User: What chemical problem does this site on the SCP domain-containing protein from Halorubrum sp. 48-1-W pose?

Target: MTASVGAVMNRRSALVVGATALAGCLAEADRGHQPREAEAEAHELINDARTEAGVAPVDVTDALTSAAREHSRDMLAREYYSHTTPEGDDASDRAGCSAGEILHRGEAGRMKNEGGDGVWYTYRPEELAGYVVEGWTLSSRHREILEAPRWQGVGVGVAIGDDDRFFATAVFC

Starting minibinder: MSELEELIFDFEKLVKQFAEFYDNIVNDPENPDPNDIDVESIIRLIELYAERFKKLKRKMKKALKEEKKKKKK

Predicted complex (target, then binder):
Amino acid sequence: MTASVGAVMNRRSALVVGATALAGCLAEADRGHQPREAEAEAHELINDARTEAGVAPVDVTDALTSAAREHSRDMLAREYYSHTTPEGDDASDRAGCSAGEILHRGEAGRMKNEGGDGVWYTYRPEELAGYVVEGWTLSSRHREILEAPRWQGVGVGVAIGDDDRFFATAVFC
Amino acid sequence: MSELEELIFDFEKLVKQFAEFYDNIVNDPENPDPNDIDVESIIRLIELYAERFKKLKRKMKKALKEEKKKKKK
Repeated sequence: MTASVGAVMNRRSALVVGATALAGCLAEADRGHQPREAEAEAHELINDARTEAGVAPVDVTDALTSAAREHSRDMLAREYYSHTTPEGDDASDRAGCSAGEILHRGEAGRMKNEGGDGVWYTYRPEELAGYVVEGWTLSSRHREILEAPRWQGVGVGVAIGDDDRFFATAVFC
Repeated sequence: MSELEELIFDFEKLVKQFAEFYDNIVNDPENPDPNDIDVESIIRLIELYAERFKKLKRKMKKALKEEKKKKKK
């Protein structure tokens, strides 16, 4: 039955369009990207990892969230991948504290059937957050920062471009 | 979309995810020395994805057998 394949693609497209229409006064929903929801999911997953490691969970703060978002947006806009901006500002400068910071770059979706009339597949926020946090816990250097017992707060910032490249930043203090 | 087509898409997602994790290990801004490669993290990445690829391979073989049975009918 030809409707089953079309229905799956249409349902995903309709859900993205429907969510875009409901949040449609907000610019980021055209492809169905939900970076704010991915940030919240990442916070939950960070605390799952910390709890599993035997350390206290961290609370989200507005200051750390703003610092993380600022950095992710800047890396996206100016096309660099570093803890330090081109001007030399680091995570502690952005956060206003002696901060730890971890970064991830990637793509927030992919074209299915790339040789022709491809269908776009957009990662759901829990899926995107899951990939990002898995990458951080897989890497020894990132895991050491993420699971350090000294942190009390966290902020996560996700910035996604029109070409679906994205940067994610977690800032701890 | 057939089961095989869905499994191929799943494979393509795993390949992309693997490459992304590798990129974030070897181009890690935390490591200022490009000659100090975090081989331990790469080994963990390989071990994780070896299991994921093996599981997907088994699913693909099963689905291929089912497709062959349908064509003989």

Model: The target mixes greasy side chains, such as Y131 and L138, with histidines, exposed backbone and charges of both signs. A binder must cover the former while offering partners to the polar groups it shields from water. This one approaches with two helices and their connecting loop. All structures and effects on binding here are a model's plausible guesses, not measurements.

User: Each step mutates the best binder so far, the reference. What does E30D do in the loop?

Model: It is predicted to be tolerated, with no gain, so the reference stays. The shorter acid keeps the hydrogen bond to target H83 but no longer rests against R141.

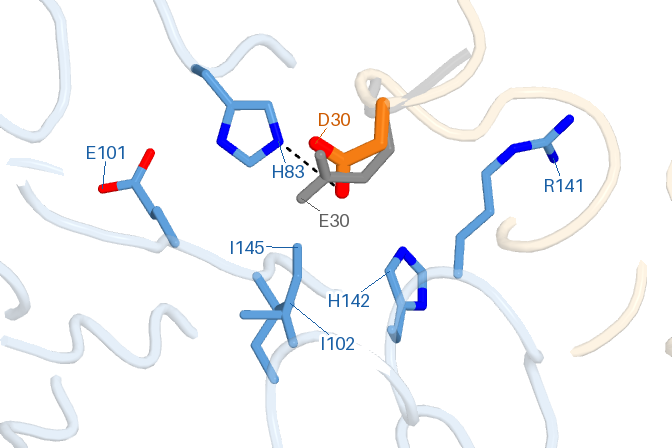
E30D near target H83 and R141, with the old side chain gray, the new one orange and target residues blue. Here and below, any dashes link polar atoms that lie close in one sampled model; the text counts only contacts that most of the models share.

User: And E20K, in the first helix?

Model: This is predicted to be damaging. Glutamate hydrogen-bonds to the backbone of target E107, whereas lysine only lies against G106 and E107. Binder K16 also loses its hold there. Backbone bonding seems to matter more than opposing the charge of E107.

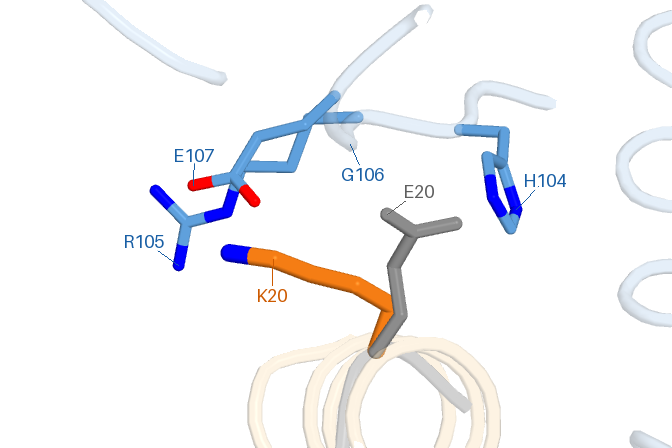
E20K beside target G106 and E107.

User: What about N24R with R44E, one in each helix?

Model: The pair is predicted to be severely damaging. Binder N24 hydrogen-bonds to target Y81, H104 and the R105 backbone; arginine trades all these for a bond to H142. Binder E44 loses arginine's bond to the target's L138 backbone. Either loss could be responsible.

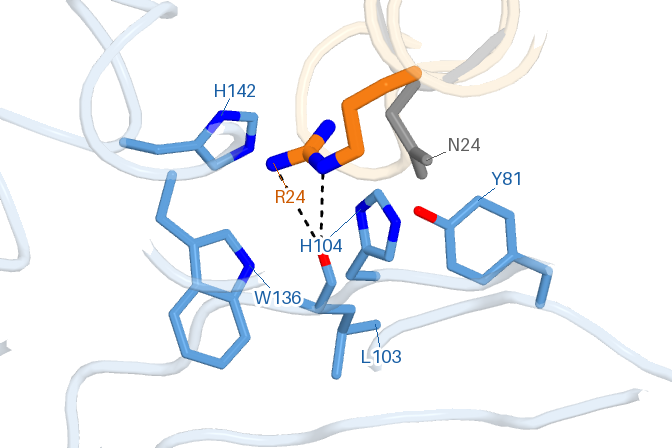
N24R among target Y81, H104 and H142.

User: E12R with Y49W?

Model: Together they are predicted to be damaging. In the first helix, R12 gives up the salt bridge to target R110. In the second, W49 reaches target Y131, where tyrosine only grazed E134. The binder also shifts, which makes the cause hard to assign.

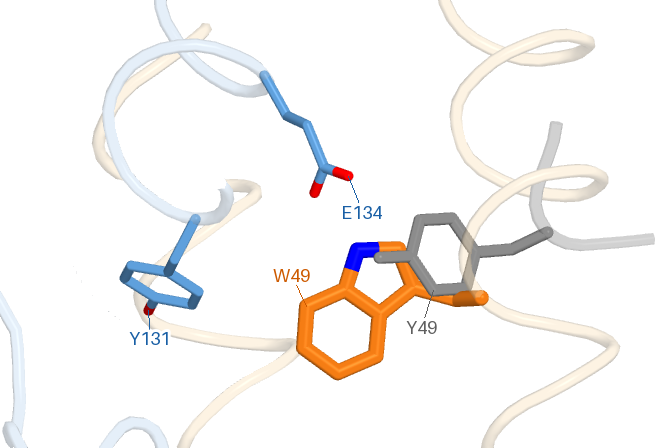
Y49W near target Y131 and E134.

User: Back in the loop, E30S?

Model: Serine is predicted to be advantageous, and this becomes the reference. It only brushes target H83 and R141, giving up the H83 hydrogen bond, while binder N31 gains one to R141. Removing glutamate may let the loop settle differently.

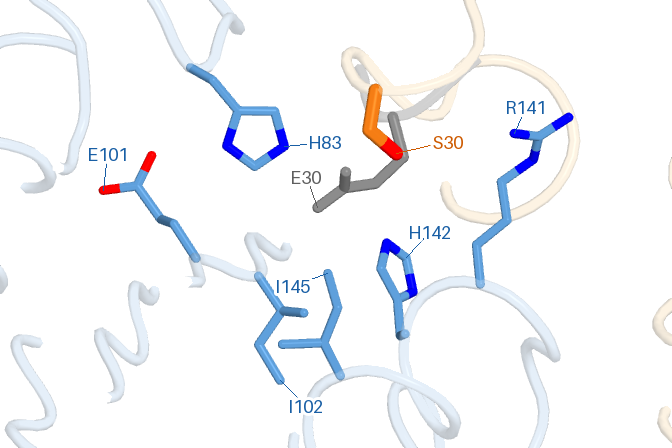
E30S beside target H83 and R141.

User: How does K16M fare in the first helix?

Model: It is predicted to be tolerated, leaving the reference unchanged. Methionine still lies against target E107 but loses the hydrogen bonds to that residue's backbone and to Y123, so these appear dispensable.

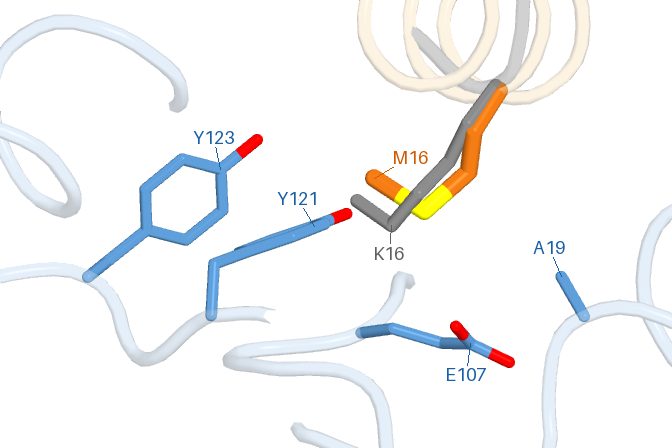
K16M near target E107 and Y123.

User: Further along that helix, F21K with Y22L?

Model: The predicted effect is neutral, so neither is kept. Binder F21 covers target H104, Y131, E134, G135 and L138. Lysine retains Y131 and adds a salt bridge to E134, which may offset the lost packing. Neither residue at binder position 22 makes lasting contact.

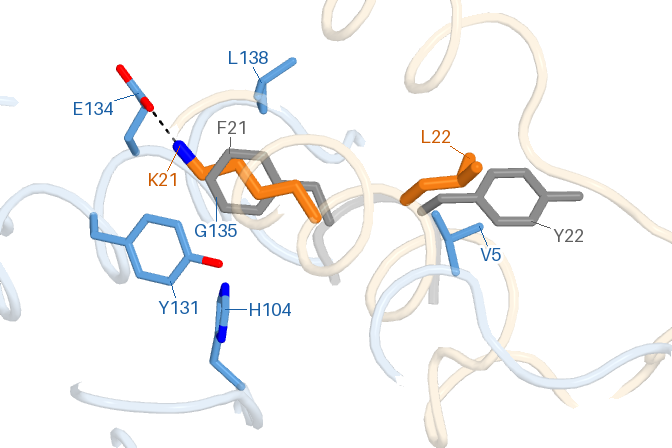
F21K and Y22L, with target H104, Y131, E134 and L138.

User: R44K in the second helix?

Model: Lysine is predicted to be tolerated, though no improvement. The binder shifts, and arginine's hydrogen bonds to target S140 and the L138 backbone disappear, while a positive charge remains near R143. Those bonds seem not to be essential.

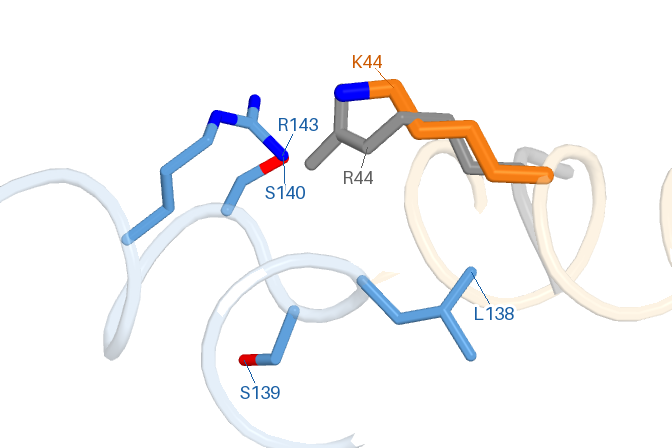
R44K near target L138, S140 and R143.

User: And R44Y with L45Y?

Model: Heavy damage is predicted. Binder Y44 loses arginine's hydrogen bonds, Y45 sits against target L138 as leucine did, and binder S41 loses a bond to target S140. Since lysine sheds arginine's bonds harmlessly, the bulk of one or both rings is a likelier cause.

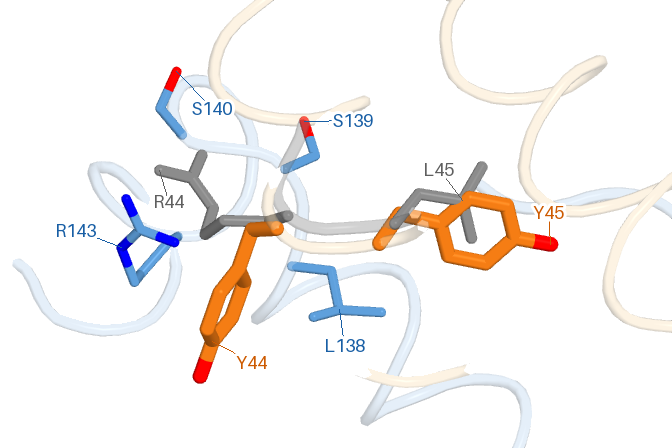
R44Y and L45Y beside target L138 and S140.

User: What happens with D23N and L48F?

Model: This combination is predicted to be damaging. In the first helix, neutral N23 loses the salt bridge to target R105. In the second, F48 presses on target E134 and L138, which leucine only skimmed, and the binder moves. Lost charge pairing, added bulk or both could explain it.

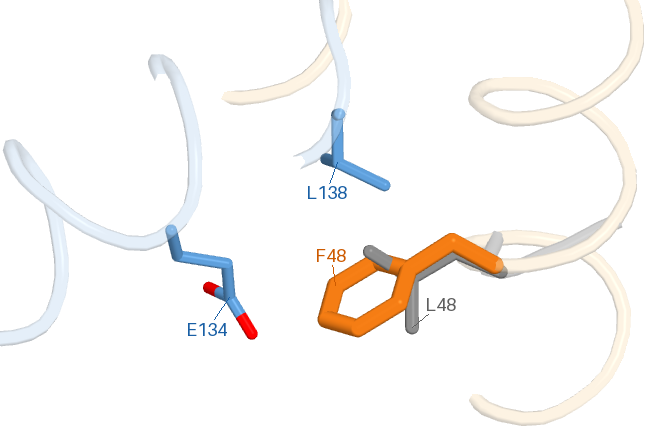
L48F against target E134 and L138.

User: K13L in the first helix, with S30Y?

Model: They are predicted to be tolerated, without displacing the reference. Binder L13 exchanges the salt bridge to target E127 and contact with Y121 for packing on R110, keeping Y123. Binder Y30 reaches target H83, I145 and the E101 backbone, while N31 loses its bond to R141. Gains and losses may cancel.

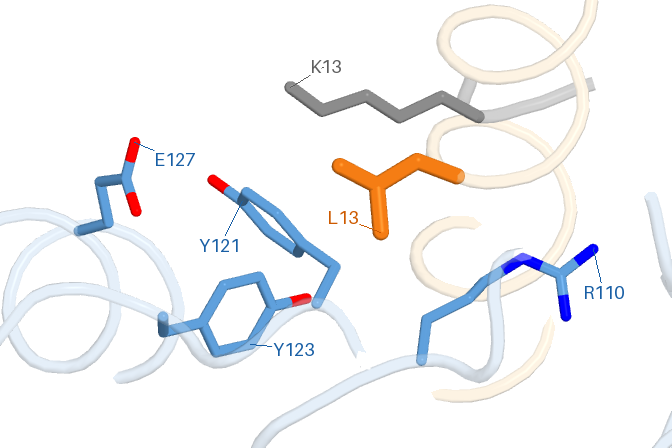
K13L among target R110, Y121, Y123 and E127.

User: K16W with the loop mutation N31Q?

Model: Little change is predicted, and neither is retained. Tryptophan leaves target E107 and Y123 to rest on R110. Glutamine still touches target R141 but without a hydrogen bond, which casts doubt on that bond as the source of serine's benefit.

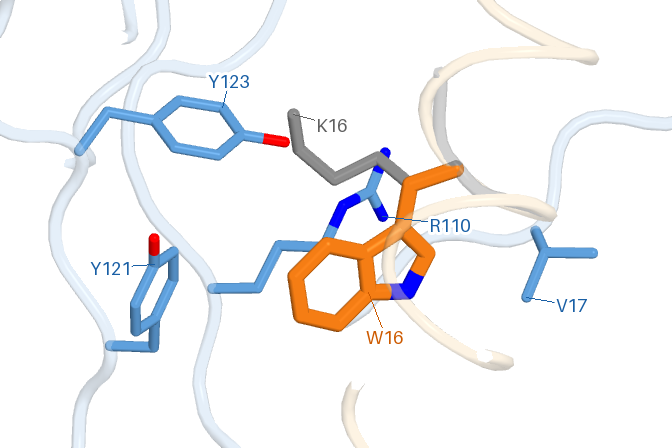
K16W near target R110 and Y123.

User: L45F alone?

Model: It is predicted to be damaging. Both side chains sit against target L138, so the contacts do not explain it. A rigid ring may fit poorly here, consistent with the step containing L45Y.

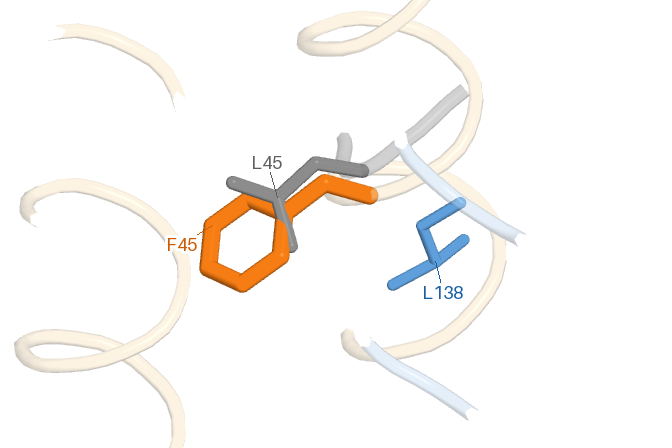
L45F against target L138.

User: R52K, further along the second helix?

Model: This swap is predicted to be tolerated, and the reference stands. Lysine preserves the salt bridge to target E134, suggesting that either positive side chain serves.

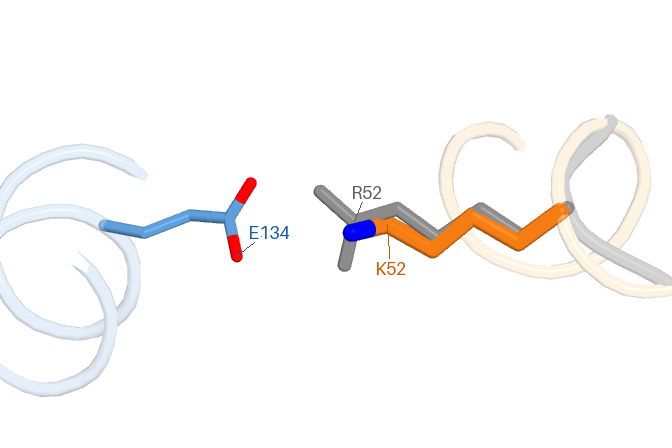
R52K beside target E134.

User: I25K, in the first helix?

Model: The mutation is predicted to be damaging. Isoleucine scarcely meets target S139, whereas lysine hydrogen-bonds to the L138 backbone. That bond may not repay the cost of putting a charge in place of a greasy side chain.

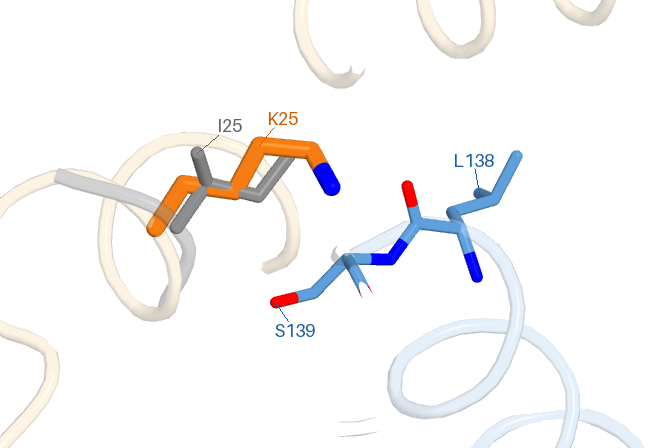
I25K near target L138 and S139.

User: K13V with L48V?

Model: The pair is predicted to be advantageous and becomes the reference. Binder V13 leaves target Y121, Y123 and E127 to nestle against V119. Binder V48, like leucine, only skims target E134 and L138, while binder R44 now packs on L138. Smaller side chains may ease the fit, but neither mutation can be credited alone.

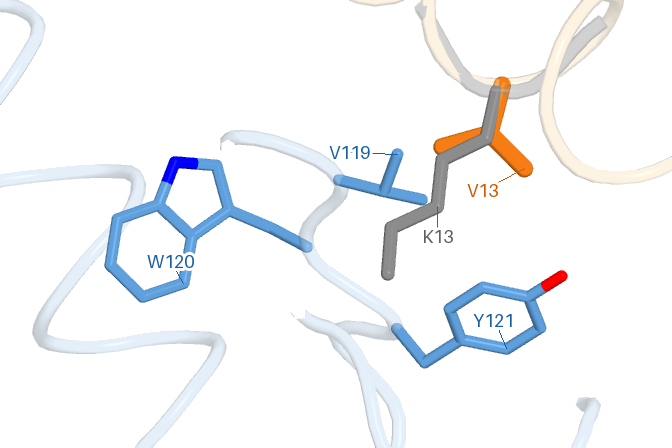
K13V near target V119, W120 and Y121.

User: Which design is best overall?

Model: The one carrying K13V, E30S and L48V. It is predicted to be far better than the start, with a confidently modelled interface.

Final binder: MSELEELIFDFEVLVKQFAEFYDNIVNDPSNPDPNDIDVESIIRLIEVYAERFKKLKRKMKKALKEEKKKKKK

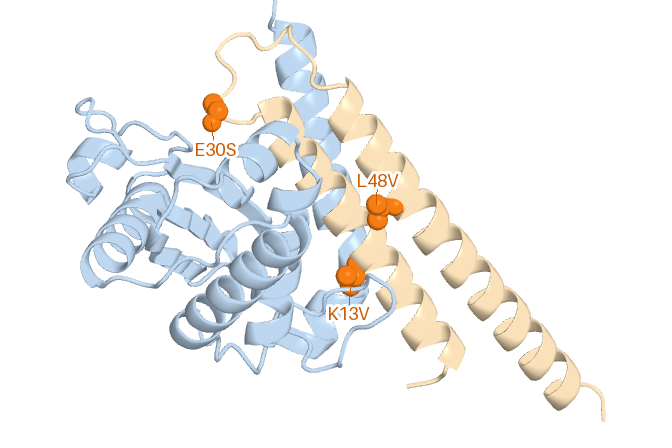
The final complex, with the target pale blue, the binder pale orange and mutated side chains as orange spheres.

User: So what does this target want from a binder?

Model: The predictions favor polar partners along the target's strand. Binder E20 bonds to its E107 backbone, D23 pairs with R105, and N24 bonds to Y81, H104 and the R105 backbone. Of these three, only E20 is tested alone.

Around target Y131, E134 and L138, they favor binder F21, although lysine is tolerated in a paired step, along with aliphatic residues at 25 and 45 and a positive charge at 52. Arginine or lysine serves at 44. Serine suits loop position 30, bonding to target H83 in the final model, and valines at 13 and 48 help as a pair. Position 16 is permissive.

They disfavor lysine at binder positions 20 and 25 and phenylalanine at 45. With less certainty, because the mutations come in pairs, they also disfavor rings at 44 and 48, glutamate at 44, and giving up E12, D23 or N24.